Shaping a minibinder against a DUF952 protein

The starting design is a 93-residue helical minibinder that rests mainly by its fourth helix on a DUF952 domain-containing protein from Sordariomycetes.

Target sequence: MVIPPPPSPLPEFVYKITLEAPPSPIPESYPLSELDQKDGFVHLSTSWQIPTTAGLFFQNELSFYLIKLRLANFDQASVKWDEVEDTNGCPHLYGNFGAKDVVDVKEFRREEGETWGEVFEKEEAKAWMV

Starting binder: MSEVRREVIRRMRELARRNRRRMIDFFFREVRRGGFDEEEYLELLEIVREAYAADGGGAAADAGDTEEDRAARRLFNFAVDQFFIYLDLKRQR

Co-folded model of the target and the binder:
């Protein structure tokens, strides 16, 4: 369950979700998606939100990628943990990220018939998603 | 839109009039089964939004609400946000 106020303590990492492999190498300024440009902020996710998102919407996806970002790299005033009624505290970065902020990139895969919930319960996934 | 998915949407509208908590539970059950295209999913989301808008916002939401009801709404709001992110991701492909 996601709560509107910022988490306390703040997580060490936040994540950018992509369905395709990110640019390699990650550029100094990550290309903004259409949605990020329209909204005026980069949509990021926490480790505890991602399994829910994948379970709800990635039923037709056998793989996706997470870009792990160090939250402390950003000015905290630039990261809004959206407290408006229609979101539950998802991190929104008013700015951008790039290569210097990226700790790691990981592809997550599942077999047909395996749920994303099962993937994220594996020890390897839990160890990587902090 | 398939006949199965039309029936889901009809059932959502019935629940929206009678019991918003059961509507939310039904929404998540059906979304987890999958098979909805973008337009179908947007219609489901609009049914939920209209159900909560009809109560004039926050006042009805506070009256008689249990913690389970509030948790269901927060999860739904999260799902709306994440759905638009998923659409954006698909467009990048």
């Amino acid at each position: 369950m996601v709560i509107p106020p910022p988490p306390s303590p703040l997580p060490e990492f936040v994540y950018k979700i992509t369905l395709e492999a990110p640019p390699s190498p990650i550029p100094e300024s990550y290309p903004l998606s259409e949605l990020d440009q329209k909204d005026g902020f980069v949509h990021l996710s926490t480790s505890w939100q991602i399994p829910t998102t994948a379970g709800l919407f990635f039923q037709n996806e056998l793989s996706f990628y997470l870009i792990k970002l160090r939250l402390a790299n950003f000015d905290q005033a630039s990261v809004k943990w959206d407290e408006v009624e229609d979101t539950n505290g998802c991190p929104h970065l008013y700015g951008n990220f790039g290569a210097k902020d990226v700790v790691d990139v990981k592809e997550f895969r599942r077999e047909e018939g395996e749920t994303w919930g099962e993937v994220f319960e594996k020890e390897e996934a839990k160890a990587w998603m902090v | 839109m398939s006949e199965v998915r039309r029936e889901v949407i009809r059932r959502m509208r019935e629940l929206a009039r009678r019991n918003r908590r059961r509507m939310i539970d039904f929404f998540f059950r059906e979304v987890r089964r999958g098979g909805f295209d973008e337009e179908e999913y947007l219609e489901l989301l609009e049914i939920v939004r209209e159900a909560y808008a009809a109560d004039g916002g926050g006042a009805a939401a506070d009256a008689g609400d249990t913690e389970e009801d509030r948790a269901a709404r927060r999860l739904f709001n999260f799902a709306v946000d994440q759905f638009f992110i998923y659409l954006d991701l698909k467009r990048q492909r």

All structures and binding outcomes here are computed, and none has been checked by experiment.

Along binder helix 4, Phe78 lies against the target's Gln49, Thr52 and Cys90, Asp88 hydrogen-bonds to target Ser33 and the Leu35 backbone, and Gln82, Phe83 and Tyr86 gather around target Phe57. From helix 2, the binder's Phe28, Val31 and Arg32 cover target Leu56. Each variant makes one mutation in the running best binder and is compared with it.

What happens with asparagine in place of Gly34, in a binder loop?

Result: Predicted binding is about the same. A glancing contact with target Gln59 disappears, as does binder Val31's packing against target Leu56, at no evident cost. Glycine stays.

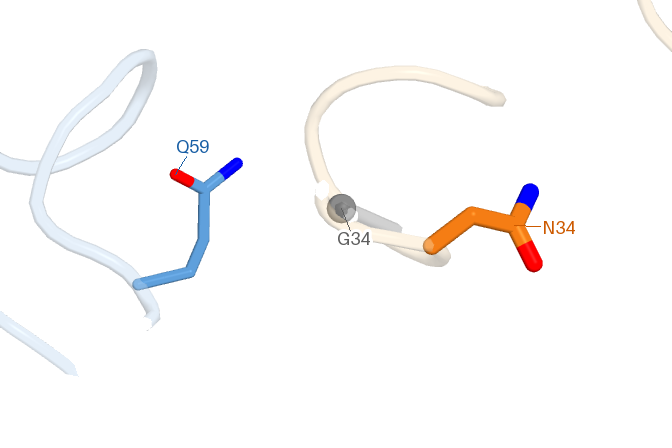
Asparagine (new, orange) in place of Gly34 (old, gray), with target Gln59 (blue). In every panel, a dashed line is a polar contact in that particular model; only those that persist from model to model count as bonds in the text.

How does glutamine in place of Phe78, on helix 4, fare?

Result: It is predicted to weaken binding. Glutamine still meets target Gln49 and Cys90 but loses Thr52, suggesting that a flexible amide fills this site less well than an aromatic ring. New contacts from binder Asp81 and Leu89 do not compensate.

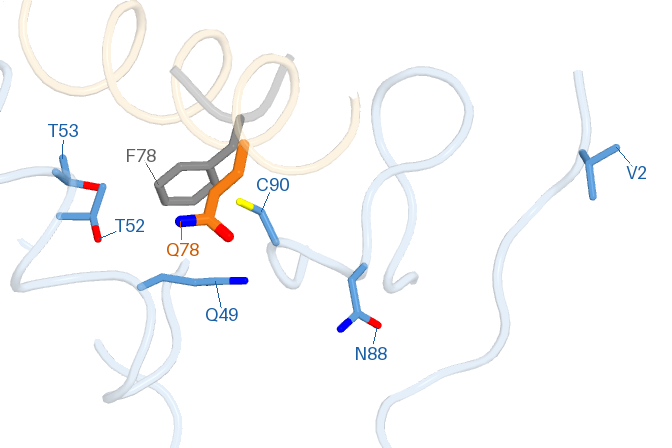
Glutamine in place of Phe78, with target Gln49, Thr52 and Cys90.

What does threonine in place of Asp88, farther along that helix, do?

Result: Binding is predicted to weaken greatly, and no reliable bound arrangement emerges. A neutral, branched side chain probably cannot reproduce the carboxylate's hydrogen bonds to target Ser33 and the Leu35 backbone.

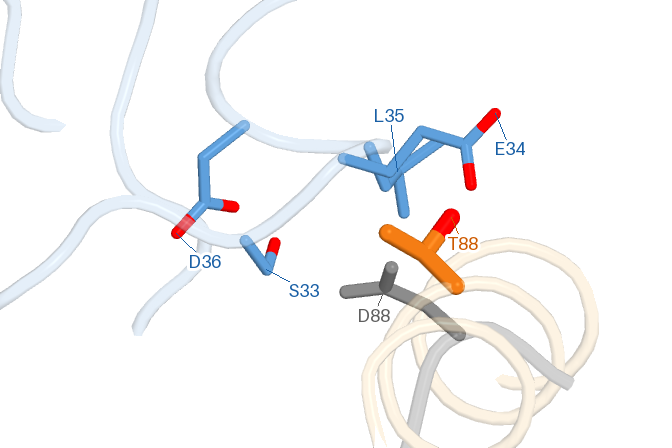
Threonine in place of Asp88, overlaid on the earlier pose, with target Ser33, Leu35 and Asp36.

And serine in place of Asp88?

Result: This too is predicted to weaken binding greatly, leaving the binder's placement uncertain. Serine is unbranched, so branching alone cannot explain both outcomes. Aspartate's hydrogen bonds apparently outweigh any repulsion from nearby target Asp36.

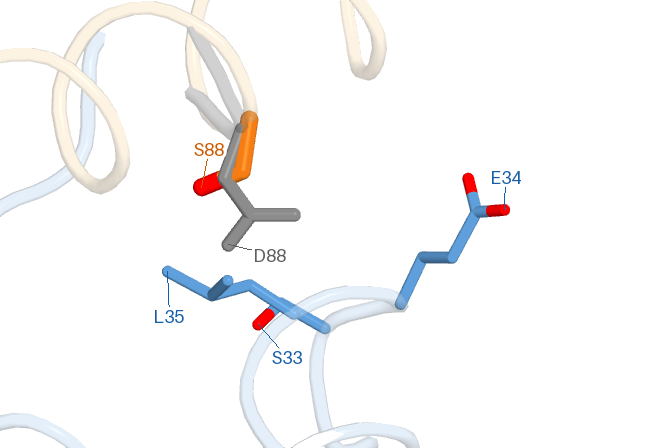
Serine in place of Asp88, with target Ser33, Glu34 and Leu35.

What follows from alanine in place of Phe78?

Result: The mutation is predicted to weaken binding sharply, and the complex cannot be modelled with confidence. A methyl group presumably leaves empty the space that the ring fills against target Gln49, Thr52 and Cys90.

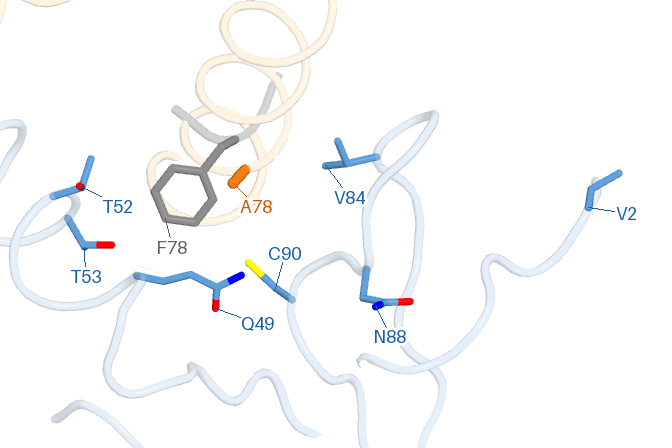
Alanine in place of Phe78, with target Gln49, Thr52 and Cys90.

On helix 2, what is the effect of threonine in place of Phe28?

Result: It is predicted to weaken binding. The ring's nonpolar contact with target Leu56 is lost, and threonine, probably too short, finds no lasting partner.

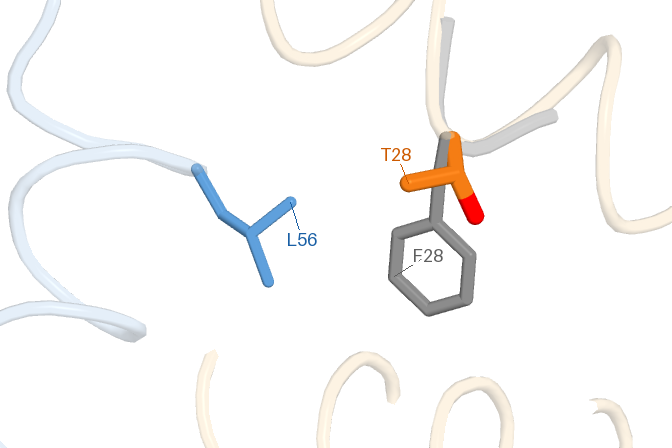
Threonine in place of Phe28, with target Leu56.

What about glutamate in place of Asp81, on helix 4?

Result: This is predicted to strengthen binding. Aspartate rests against target Thr87, whereas glutamate hydrogen-bonds to target His43 and His92 and lies against His43 and Cys90. The charge is unchanged, so the extra reach is the likely cause. Glu81 joins the running best.

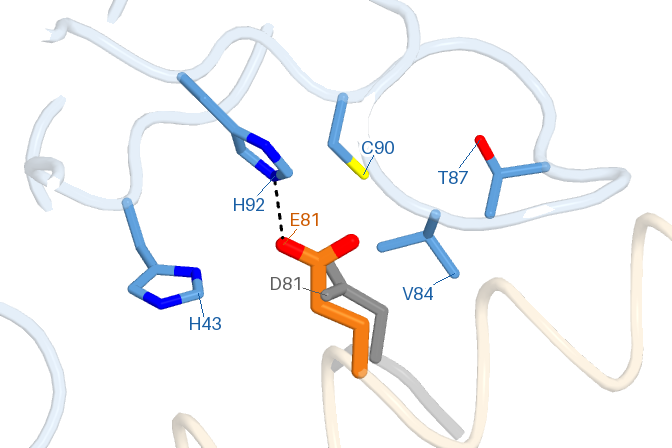
Glutamate in place of Asp81, with target His43, Thr87, Cys90 and His92.

At the binder's C-terminus, what does tyrosine in place of Arg93 do?

Result: Binding is predicted to weaken. Arginine lies along target Leu19 and Glu20 and forms salt bridges with Glu20 and Glu61, while neutral tyrosine only grazes Glu20. Binder Tyr86 also leaves target Leu19. Although binder Lys90 picks up target Leu19 and Glu61, this acidic patch seems better served with arginine present.

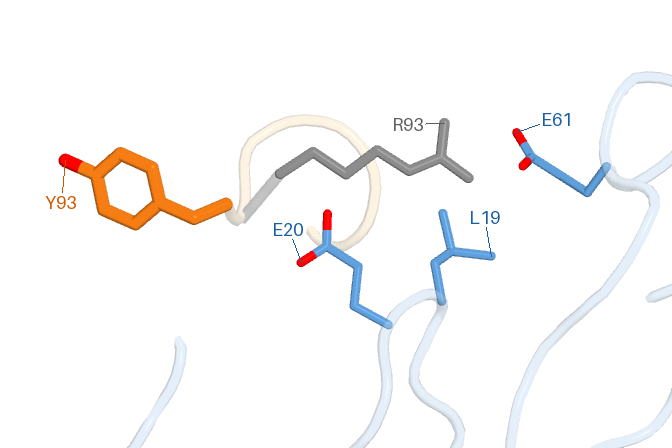
Tyrosine in place of Arg93, with target Leu19, Glu20 and Glu61.

How does asparagine in place of Phe78 compare?

Result: It is predicted to weaken binding greatly. The short polar side chain merely brushes target Val84 and Cys90, apparently unable to span the ring's site. Binder Arg32 and Tyr86 also lose their contacts with target Leu56 and Leu19, respectively.

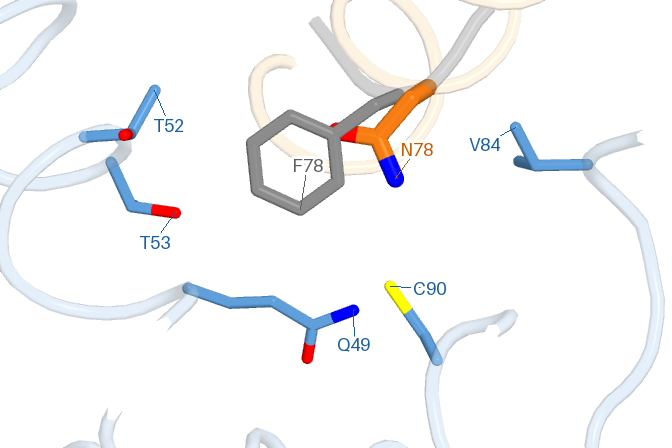
Asparagine in place of Phe78, with target Gln49, Thr52, Val84 and Cys90.

What happens with leucine in place of Glu81?

Result: Predicted binding hardly changes. Leucine gives up the contacts with target His43 and His92 but still meets Cys90, and binder Leu89 gains target Phe58. The histidine hydrogen bonds therefore look replaceable, and the reach to Cys90 shared by both side chains may matter more. Glutamate stays.

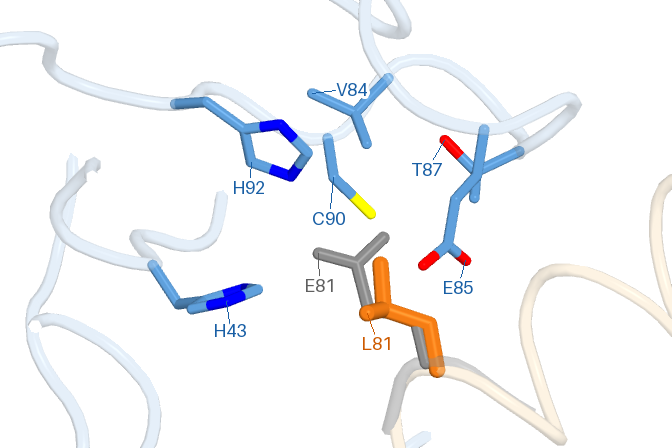
Leucine in place of Glu81, with target His43, Cys90 and His92.

What is the effect of glutamate in place of Asp88?

Result: The variant is predicted to weaken binding. Glutamate lies along target Ser33, Glu34 and Leu35, exchanging aspartate's hydrogen bonds for bonding to the Glu34 backbone. The penalty is milder than with serine or threonine, suggesting that both the carboxylate and its position count.

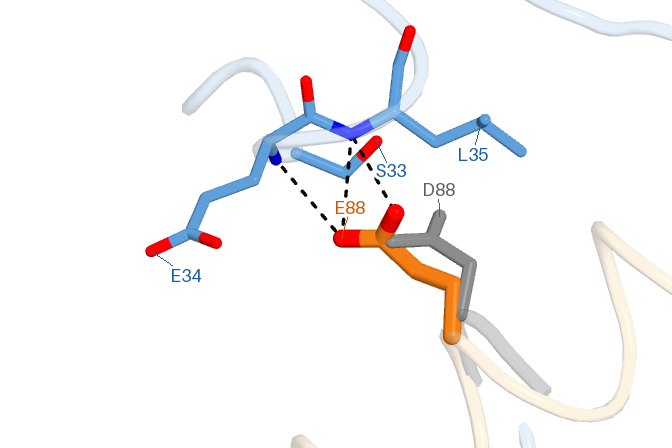
Glutamate in place of Asp88, with target Ser33, Glu34 and Leu35.

How does leucine in place of Phe78 fare?

Result: Binding is predicted to weaken sharply. Leucine retains only target Gln49, and binder Glu81 loses its hydrogen bond to target His43. Since polar glutamine costs less here, reach and shape seem more important than hydrophobicity alone.

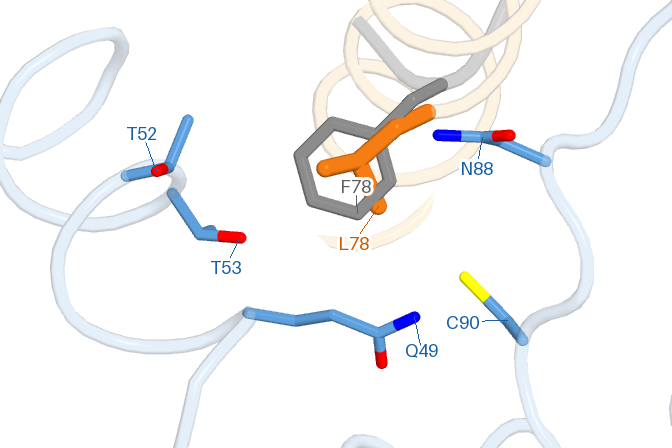
Leucine in place of Phe78, with target Gln49, Thr52 and Cys90.

On helix 2, what follows from valine in place of Arg32?

Result: It is predicted to weaken binding. Valine meets target Phe57, but arginine's packing against target Leu56 and its backbone hydrogen bond to Gln59 are gone. A short, branched side chain may seat this helix differently.

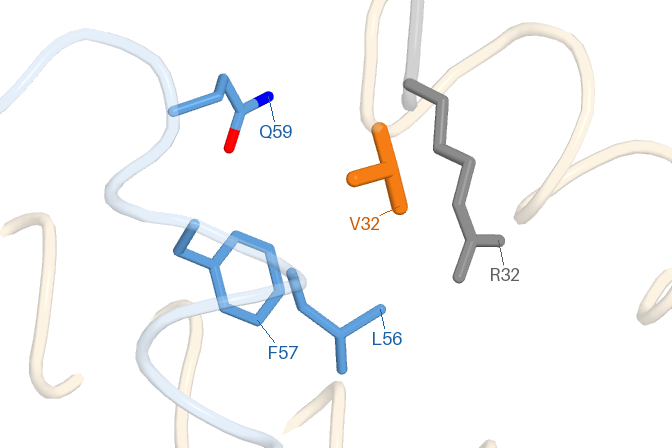
Valine in place of Arg32, the old binder overlaid on the new pose, with target Leu56, Phe57 and Gln59.

What does arginine in place of Leu75, on helix 4, do?

Result: Binding is predicted to strengthen. Leucine has no lasting target contact, whereas arginine reaches Glu85 in a target loop. A long, positive side chain plausibly suits that acidic neighbour, though no salt bridge appears. Binder Glu81 loses its hydrogen bond to target His43. Arg75 is carried forward.

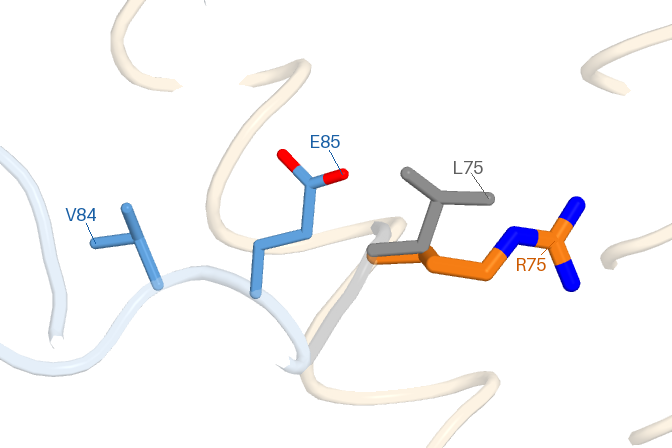
Arginine in place of Leu75, with target Val84 and Glu85.

And arginine in place of Tyr52, on helix 3?

Result: This is predicted to weaken binding greatly. Tyrosine has no steady target partner, arginine only skims target Asp86, and binder Val31 loses its backbone hydrogen bond to target Gln59. These changes hardly explain so large an effect; tyrosine may support the binder's own fold.

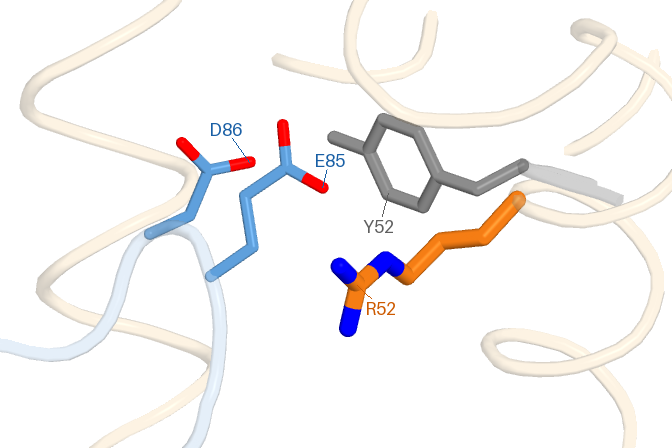
Arginine in place of Tyr52, the old binder overlaid on the new pose, with target Glu85 and Asp86.

What about tyrosine in place of Arg73, on helix 4?

Result: The mutation is predicted to strengthen binding. Neither side chain touches the target consistently, so the contacts offer no explanation. Tyr73 enters the running best.

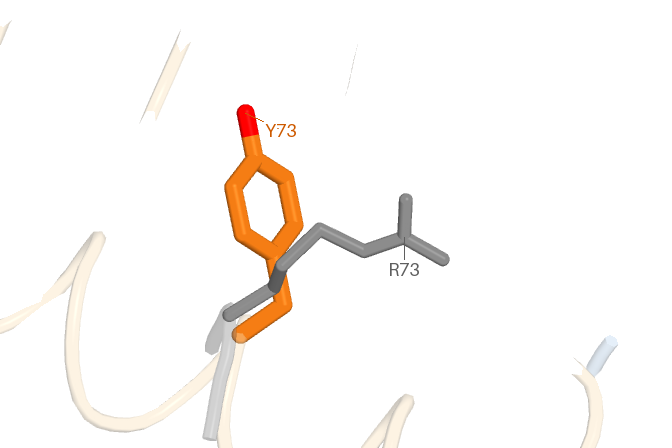
Tyrosine in place of Arg73, with no target residue near enough to draw.

What happens with glutamate in place of Tyr41, on helix 3?

Result: It is predicted to weaken binding greatly. Tyrosine's contact with target Phe57 vanishes without replacement, and binder Val31 loses both its packing against target Leu56 and its backbone hydrogen bond to Gln59. A carboxylate is probably a poor match for this nonpolar patch.

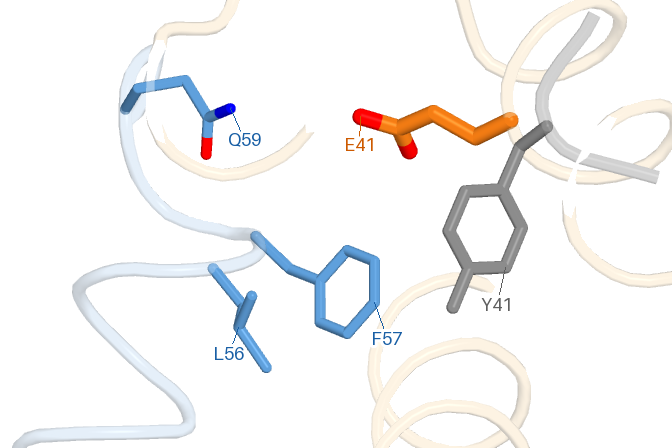
Glutamate in place of Tyr41, with target Leu56, Phe57 and Gln59.

The best design overall carries tyrosine in place of Arg73, arginine in place of Leu75 and glutamate in place of Asp81. Together these are predicted to strengthen binding greatly over the start, with a confidently modelled interface.

Final binder: MSEVRREVIRRMRELARRNRRRMIDFFFREVRRGGFDEEEYLELLEIVREAYAADGGGAAADAGDTEEDRAAYRRFNFAVEQFFIYLDLKRQR

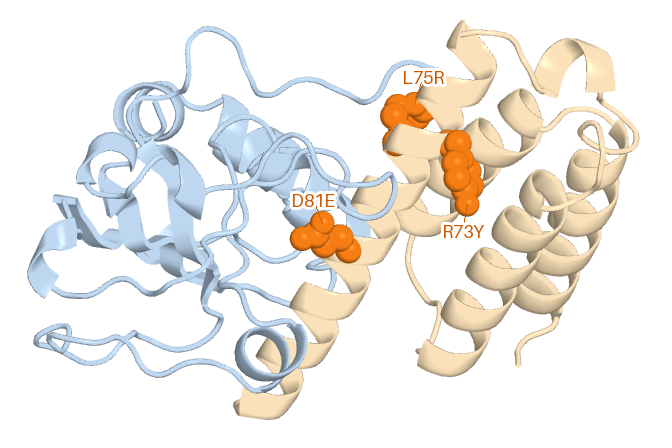
The final complex, with the target pale blue, the binder pale orange and the changed side chains as orange spheres.

The predictions favor a binder anchored by helix 4, with phenylalanine at 78 against target Gln49, Thr52 and Cys90, and aspartate at 88 bonding to target Ser33 and the Leu35 backbone. Binder position 81 does well with glutamate or leucine reaching target Cys90, while arginines at 75 and 93 suit the target's acidic Glu85 and its Glu20 and Glu61, respectively. The target's nonpolar Leu56 and Phe57 favor the large side chains of binder Phe28, Arg32 and Tyr41; binder Gln82, Phe83 and Tyr86 also cover that patch but are untested. Tyrosines at binder positions 52 and 73 are preferred without steady target contact.

The predictions argue against shrinking binder Phe78, Phe28 or Arg32, lengthening or neutralizing Asp88, removing the charge of Arg93, and introducing glutamate at 41 or arginine at 52.